# Substitutions at the interface of a nanobody and ribonuclease VapC

The starting design is a 118-residue nanobody modelled against the bacterial ribonuclease VapC. All structures and binding changes described here come from a computational model that evaluates predicted interfaces; none is measured. Residues are numbered sequentially along each chain, not by an antibody scheme.

Target sequence: MYLVDTNVISEARKGPRANVGVLDFLSEASPGDLYLSVQTIGELRRGVERIRNRGDAPQARLLEDWLDRVLTEYADRILDFDADCAQVWGKLMAPHPQHPIDKQIAAVALIHDLVVVTRNTSDFAGTGVALLDPFQ

Starting nanobody: EVQLVESGGGLVQPGGSLRLSCAASGYTFSLLALGWYRQAPGKGREFVAAIDTDGDTEYADSVKGRFTISRDNSKNTVYLQMNSLRAEDTAVYYCAAFPPSSVLGPYWGQGTQVTVSS

A model of the two together, with the target as the first chain:
Amino acid sequence: MYLVDTNVISEARKGPRANVGVLDFLSEASPGDLYLSVQTIGELRRGVERIRNRGDAPQARLLEDWLDRVLTEYADRILDFDADCAQVWGKLMAPHPQHPIDKQIAAVALIHDLVVVTRNTSDFAGTGVALLDPFQ
Amino acid sequence: EVQLVESGGGLVQPGGSLRLSCAASGYTFSLLALGWYRQAPGKGREFVAAIDTDGDTEYADSVKGRFTISRDNSKNTVYLQMNSLRAEDTAVYYCAAFPPSSVLGPYWGQGTQVTVSS
């Protein structure tokens, strides 16, 4: 069971030009084993709005249509950040306050016993979350 | 569910040519982006060429100028024309299809063997 991070989902959007390791991971995993966090959804929306704010409305619309497809595909596998997740997050932040969003994602993964799939494994150091870098 | 069947592999001498075909079914072909990948013995799978729904193409540097990807939407088929073949091109070649709604990765064919040997 996997919690897929923003950089992996964004890489998947590249289609044929995506990293082959990411493509292999996504095609080998069962669709029901792949989860997203609400933090990842927020980061994807932020990416869309940054393009829109730069004045490239056509590209922003293409990315927004893509994000709508992500939301539809993962509709029942987007994990909330509830009070139990917040308690774990607080424990992770106390010794090391860096990377607060990544630690929220780690908290969700720890609560649900998921492997975080990400390029940036060092950003999760010290959290105790299981990690997989598919770019390798 | 997209199904892909590669064909056209075989044994060819260095400098020779070969055309691979990949027939797709189970989806509206004109909505698929398509790619060719290859895996040599003991190596990881690597990108070879891609063609999007608009017909725009991209190639790996190692095959640029020698290989041509094309598509025929009336036959639901993507092709890889391989010219000036080298021993380094020996691999199993895989077709991949990318539906626009799929964020769970591509569909893969089973592969076809290409062997370049004197």

The nanobody's A33, Y37, A50 and F98 gather around P16 in a target loop, and its E58 forms a salt bridge with the adjacent R17. Its framework meets a target helix, with R45 pairing with D24 and W108 hydrogen-bonding to S27. In CDR3, V103 and L104 lie against a second target helix, which carries W66, V70, E73 and Y74. Each design is built on the baseline, the best design up to that point, and compared with it.

## A50S

Once A50S is in the sequence, predicted affinity is about unchanged. Serine at this CDR2 position touches the target's P16 as alanine does, and its hydroxyl finds no partner on the target. The starting design remains the baseline.

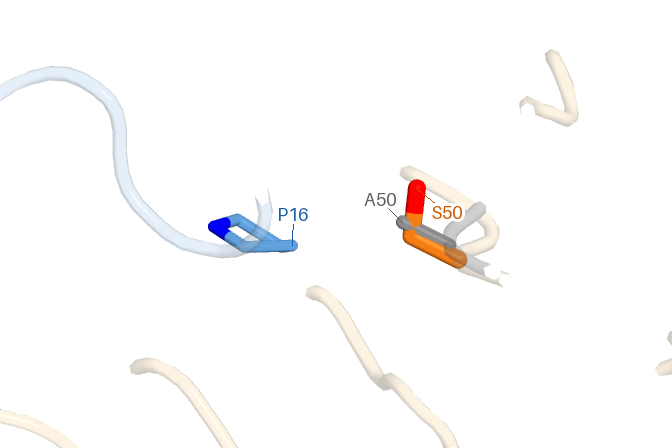
A50S beside the target's P16, with the old side chain gray, the new one orange and target residues blue. In every panel, a dashed line is a polar contact in that particular model; the text counts only contacts that most of the models share.

## E58W and S101E

The E58W/S101E variant is predicted to bind much like the baseline. In CDR2, tryptophan gives up the salt bridge to the target's R17 and lies against P16 and R17. In CDR3, E101 adds a salt bridge to the target's R69, which serine only touched. Loss and gain may offset each other, and neither substitution is kept.

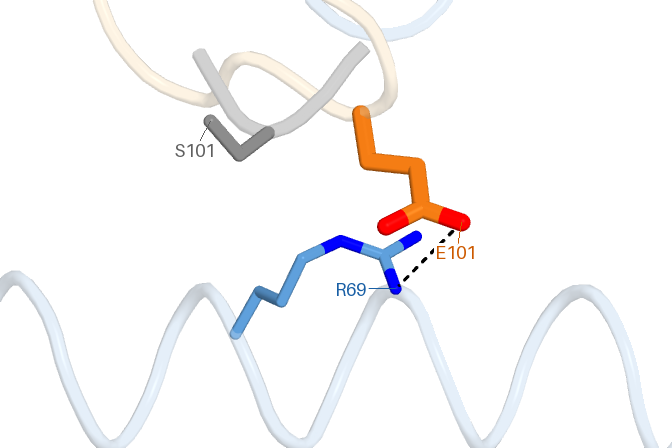
S101E and the target's R69, with the old binder laid onto the new pose.

## G105K

With G105K, the modelled interface is likely better than that of the baseline. This CDR3 glycine only grazes the target's L26, whereas lysine reaches P31 and hydrogen-bonds to the backbone of S27. Nearby, the binder's V103 gains a backbone hydrogen bond to E73, and its L104 gains contact with I9 and L26. The long side chain may help seat the whole loop. This design becomes the baseline.

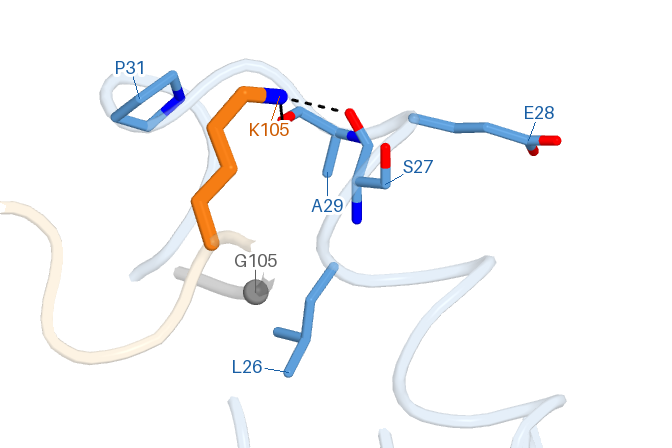
G105K with target residues L26, S27, E28, A29 and P31.

## F98S, P100F and L104I

Assuming the binder acquires F98S, P100F and L104I, the complex is expected to be far less stable. No reliable pose emerges. In the baseline, F98 spans the target's G15, P16 and L23, P100 brushes R69, and L104 meets I9, L26 and Y74. Serine cannot supply the nonpolar surface of a phenyl ring, but the three CDR3 changes cannot be separated. All are discarded.

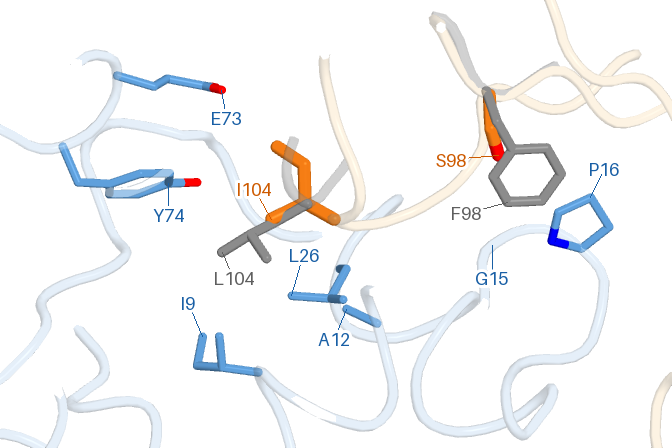
L104I and F98S near the target's I9, A12, G15, P16, L26, E73 and Y74, with the variant laid onto the earlier design's pose.

## F98G, V103A and P106R

Together, F98G, V103A and P106R likely disfavor complex formation strongly. The model cannot place this binder with confidence. Glycine removes the ring at 98, alanine shortens the side chain facing the target's W66 and V70, and arginine puts a charge where proline met L23, L26 and S27. Any of these could contribute, and the baseline stands.

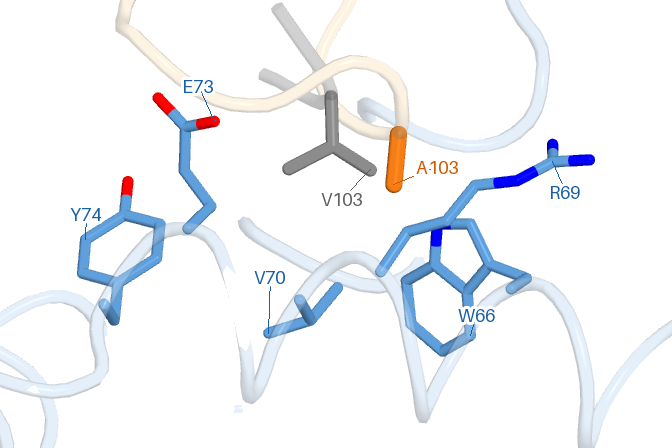
V103A with target residues W66, R69, V70, E73 and Y74.

## F98I and S102D

Once F98I and S102D are present, predicted affinity is far lower. The pose is again uncertain. Isoleucine is hydrophobic but lacks the flat face that phenylalanine offers the target's G15 and P16. Aspartate replaces a serine at the edge of the target's E73, where like charges could repel. Neither is retained.

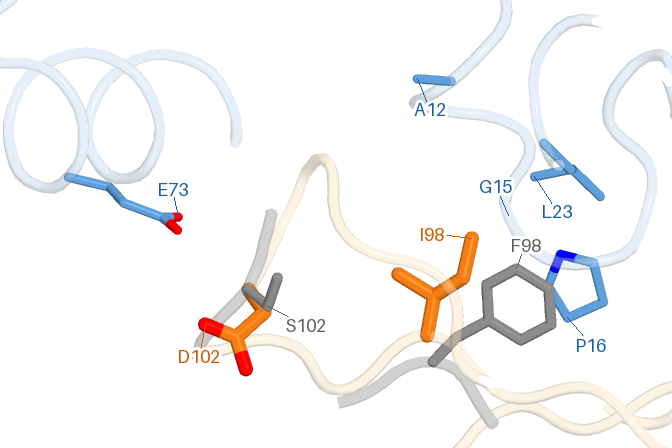
F98I and S102D with target residues A12, G15, P16, L23 and E73.

## L34G

The L34G variant is predicted to be a far weaker binder than the baseline. The binder's L34, in CDR1, scarcely reaches the target's P16, and glycine makes no lasting contact. The binder's W108 gains contacts with L23 and D24, while its L104 loses L26. These shifts do not explain so large a drop. Position 34 usually points into a nanobody's core, so glycine may undermine the fold. Leucine stays.

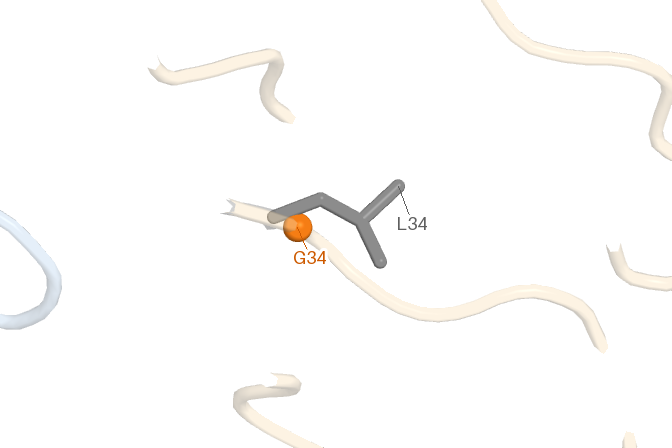
L34G in the binder, with no target residue close enough to be drawn.

## F98Y

With F98Y, the modelled interface is likely far worse than that of the baseline. One added hydroxyl is enough to leave the binder without a dependable pose. Serine, glycine and isoleucine here accompanied similar losses, but only tyrosine is tested alone. The site formed by the target's G15, P16 and L23 appears to need a closely fitting, wholly nonpolar ring. F98 remains.

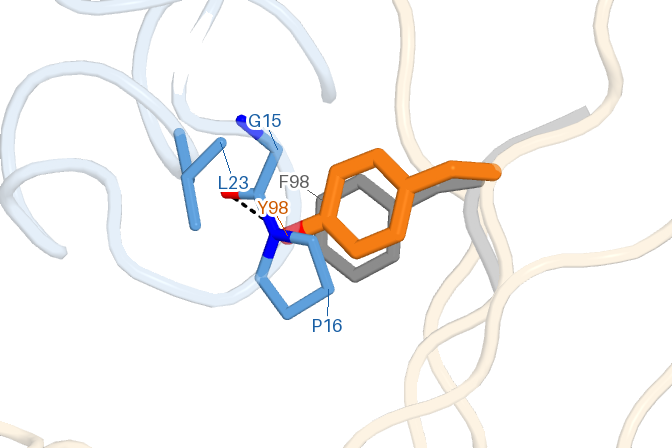
F98Y with target residues G15, P16 and L23.

## A33I and V103P

Assuming the binder acquires A33I and V103P, the complex is expected to be more stable. Isoleucine keeps the CDR1 contact with the target's P16 using a larger side chain, and the binder's F47 now joins it there. Proline retains the target's W66 and V70 and adds R69, while giving up Y74 and E73, including the backbone hydrogen bond. The binder's L104 trades L26 for W66 and V70. Fuller nonpolar packing may explain the gain, and both substitutions enter the baseline.

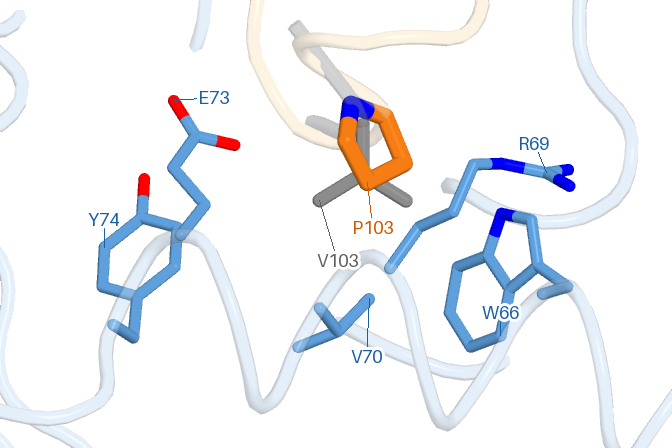
V103P with target residues W66, R69, V70, E73 and Y74.

## E58D, P100V and P106V

The combination of E58D, P100V and P106V likely favors complex formation. In the current baseline, E58 merely touches the target's R17; the shorter aspartate forms a salt bridge, and the binder's Y59 gains a backbone hydrogen bond to the same arginine. V100 keeps its backbone bond to the target's R69 and adds packing. V106 contacts less than proline did, but holds L23 and the backbone bond to S27. The binder's S102 also gains a hydrogen bond to E73, while its L104 loses V70. No single substitution can be credited, and all three are carried forward.

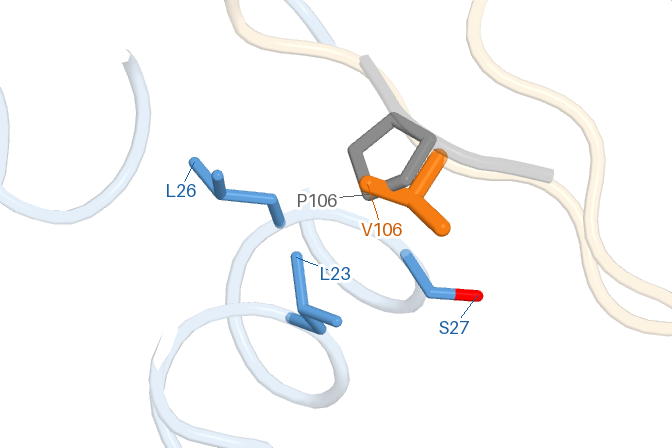
P106V with target residues L23, L26 and S27.

## Y59E and P103V

Once Y59E and P103V are in the sequence, affinity is expected to stay about the same. Position 59 bonds to the target's R17 through its backbone, which glutamate can do as well as tyrosine. Valine at 103 loses the target's W66 but recovers the backbone bond to E73, apparently an even exchange. The baseline is unchanged.

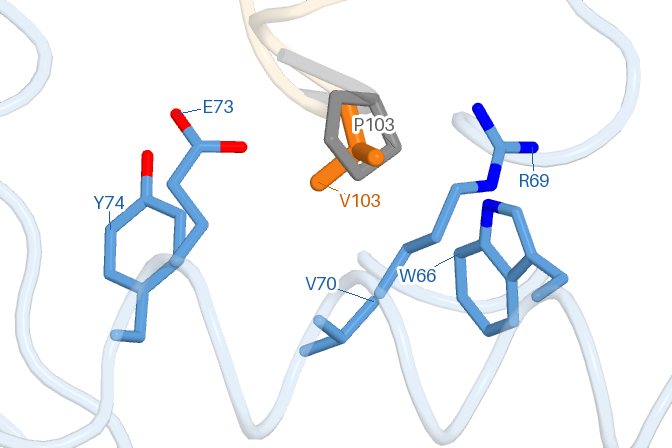
P103V with target residues W66, R69, V70, E73 and Y74.

## A50I, L104I and K105I

The A50I/L104I/K105I variant is predicted to bind far more weakly than the baseline. I50 still touches the target's P16, but the binder's F47 loses that contact, suggesting crowding. I104 keeps the target's Y74 and exchanges I9 and W66 for A12. I105 gives up lysine's contact with P31 and its bonds to the S27 and A29 backbone. The binder's Y59 and V100 also lose their backbone bonds. The disruption is too widespread to assign to one substitution, and none is kept.

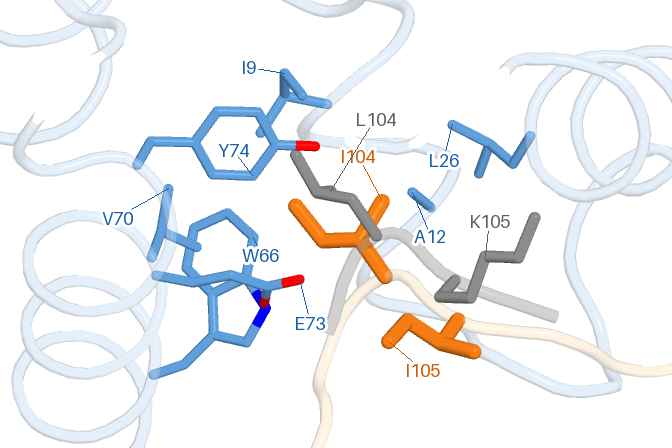
L104I and K105I with target residues I9, A12, L26, W66, V70, E73 and Y74.

## I33M

With I33M, the modelled interface is likely on a par with the baseline. Methionine only skims the target's P16, against which isoleucine sits closely. Tight packing from position 33 therefore seems dispensable in this background. I33 is retained.

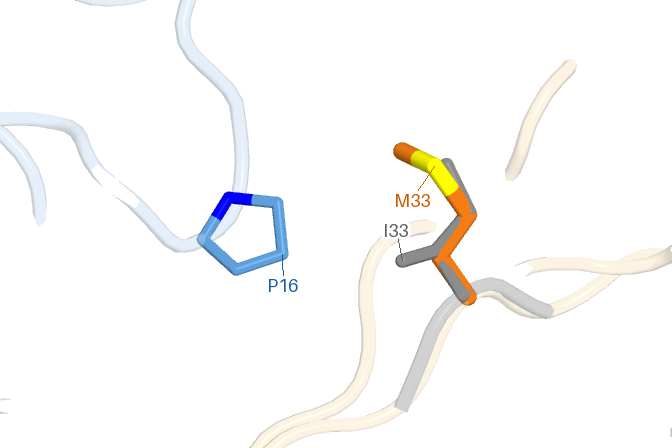
I33M beside the target's P16.

## D58G, Y59F and L104K

Assuming the binder acquires D58G, Y59F and L104K, the complex is expected to be far less stable. The model settles on no trustworthy pose. Glycine cannot form the salt bridge to the target's R17, while phenylalanine is a conservative change at 59. Lysine puts a charge where leucine sits among the target's I9, W66 and Y74. Burying that charge is a plausible cause, though it is not tested alone. The baseline holds.

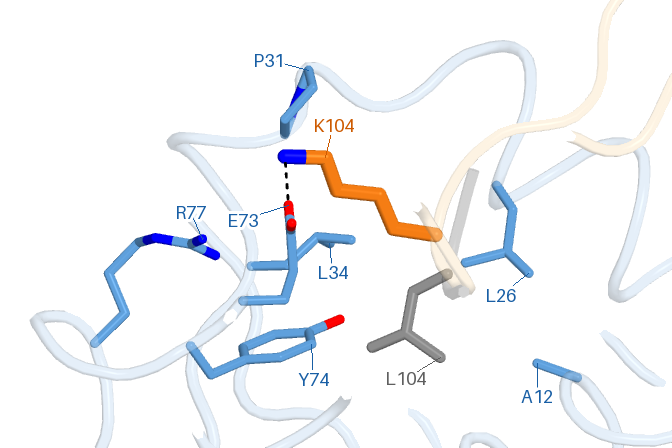
L104K with target residues A12, L26, P31, L34, E73, Y74 and R77.

## D58T and Y59L

D58T with Y59L likely leaves complex formation about unaffected. Threonine makes only glancing contact with the target's R17, and L59 has no persistent contact, so both the salt bridge and the backbone bond disappear. These bonds seem to contribute little, which strengthens the suspicion of L104K in the preceding design. The pair is not adopted.

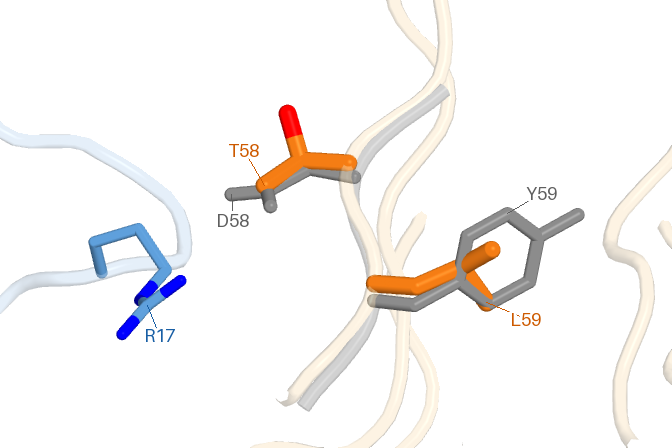
D58T and Y59L beside the target's R17.

## S101E

Once S101E alone is in the sequence, predicted affinity is essentially unchanged. Serine brushes the target's E73, and glutamate brushes both R69 and E73 without forming the salt bridge seen in the earlier background. Position 101 appears peripheral, and serine stays.

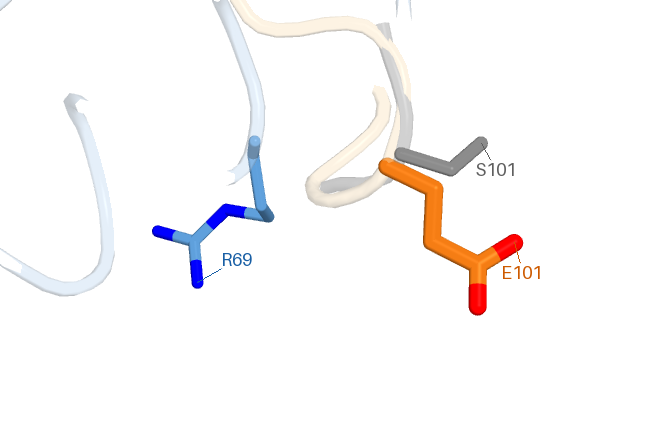
S101E beside the target's R69.

## S102H and K105S

The S102H/K105S variant is predicted to bind about as well as the baseline. Histidine preserves the hydrogen bond to the target's E73 and adds packing against it. S105 loses lysine's contacts with the target's S27, A29 and P31, and the binder's W108 bonds to S27 as its V106 ceases to. Either these gains compensate, or lysine matters less in this background. Neither substitution is kept.

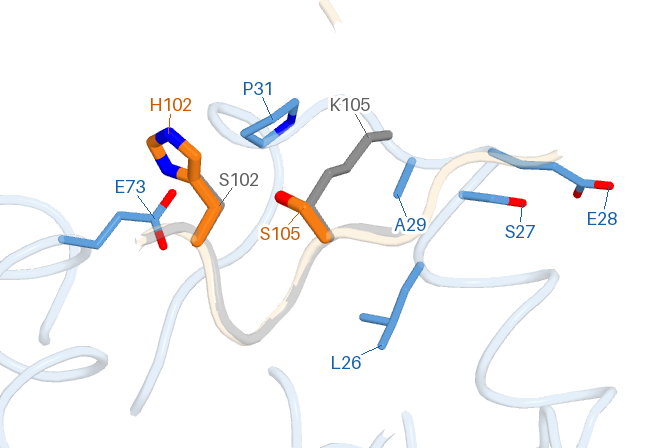
K105S and S102H with target residues L26, S27, E28, A29, P31 and E73.

## What the predictions favor against VapC

The best design overall carries A33I, E58D, P100V, V103P, G105K and P106V. Its interface is modelled with confidence and is predicted to be far better than that of the starting design.

Final nanobody: EVQLVESGGGLVQPGGSLRLSCAASGYTFSLLILGWYRQAPGKGREFVAAIDTDGDTDYADSVKGRFTISRDNSKNTVYLQMNSLRAEDTAVYYCAAFPVSSPLKVYWGQGTQVTVSS

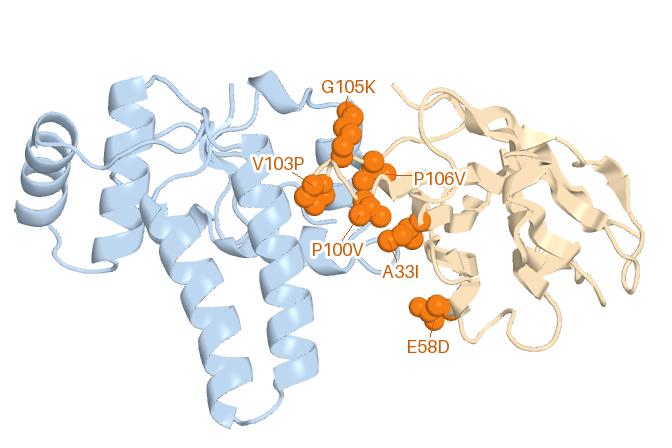
The final complex, with the target pale blue, the binder pale orange and side chains that differ from the start shown as orange spheres.

The predictions favor a nonpolar center with tolerant polar edges. Phenylalanine at binder position 98 covers the target's G15, P16 and L23, and every design that replaces it fares far worse. Leucine at 104, among the target's I9, W66 and Y74, also appears important, although its replacements always come with other changes. Proline or valine at 103 suits the helix bearing the target's R69 and V70.

Around this center, the model favors lysine over glycine at binder position 105, where it reaches the target's backbone, though serine is tolerated alongside H102. Alanine or serine fits at 50, and isoleucine or methionine at 33. The binder's Y37, R45 and W108 hold the target's P16 loop and D24 helix but are never varied. Positions 58, 59 and 101 accept varied side chains, and their salt bridges show no clear benefit in themselves.

The clearest changes to avoid are a hydroxyl on the ring at binder position 98 and glycine in place of the binder's L34. Less certainly, the predictions also disfavor smaller side chains at 98 and charge or β-branching at 104.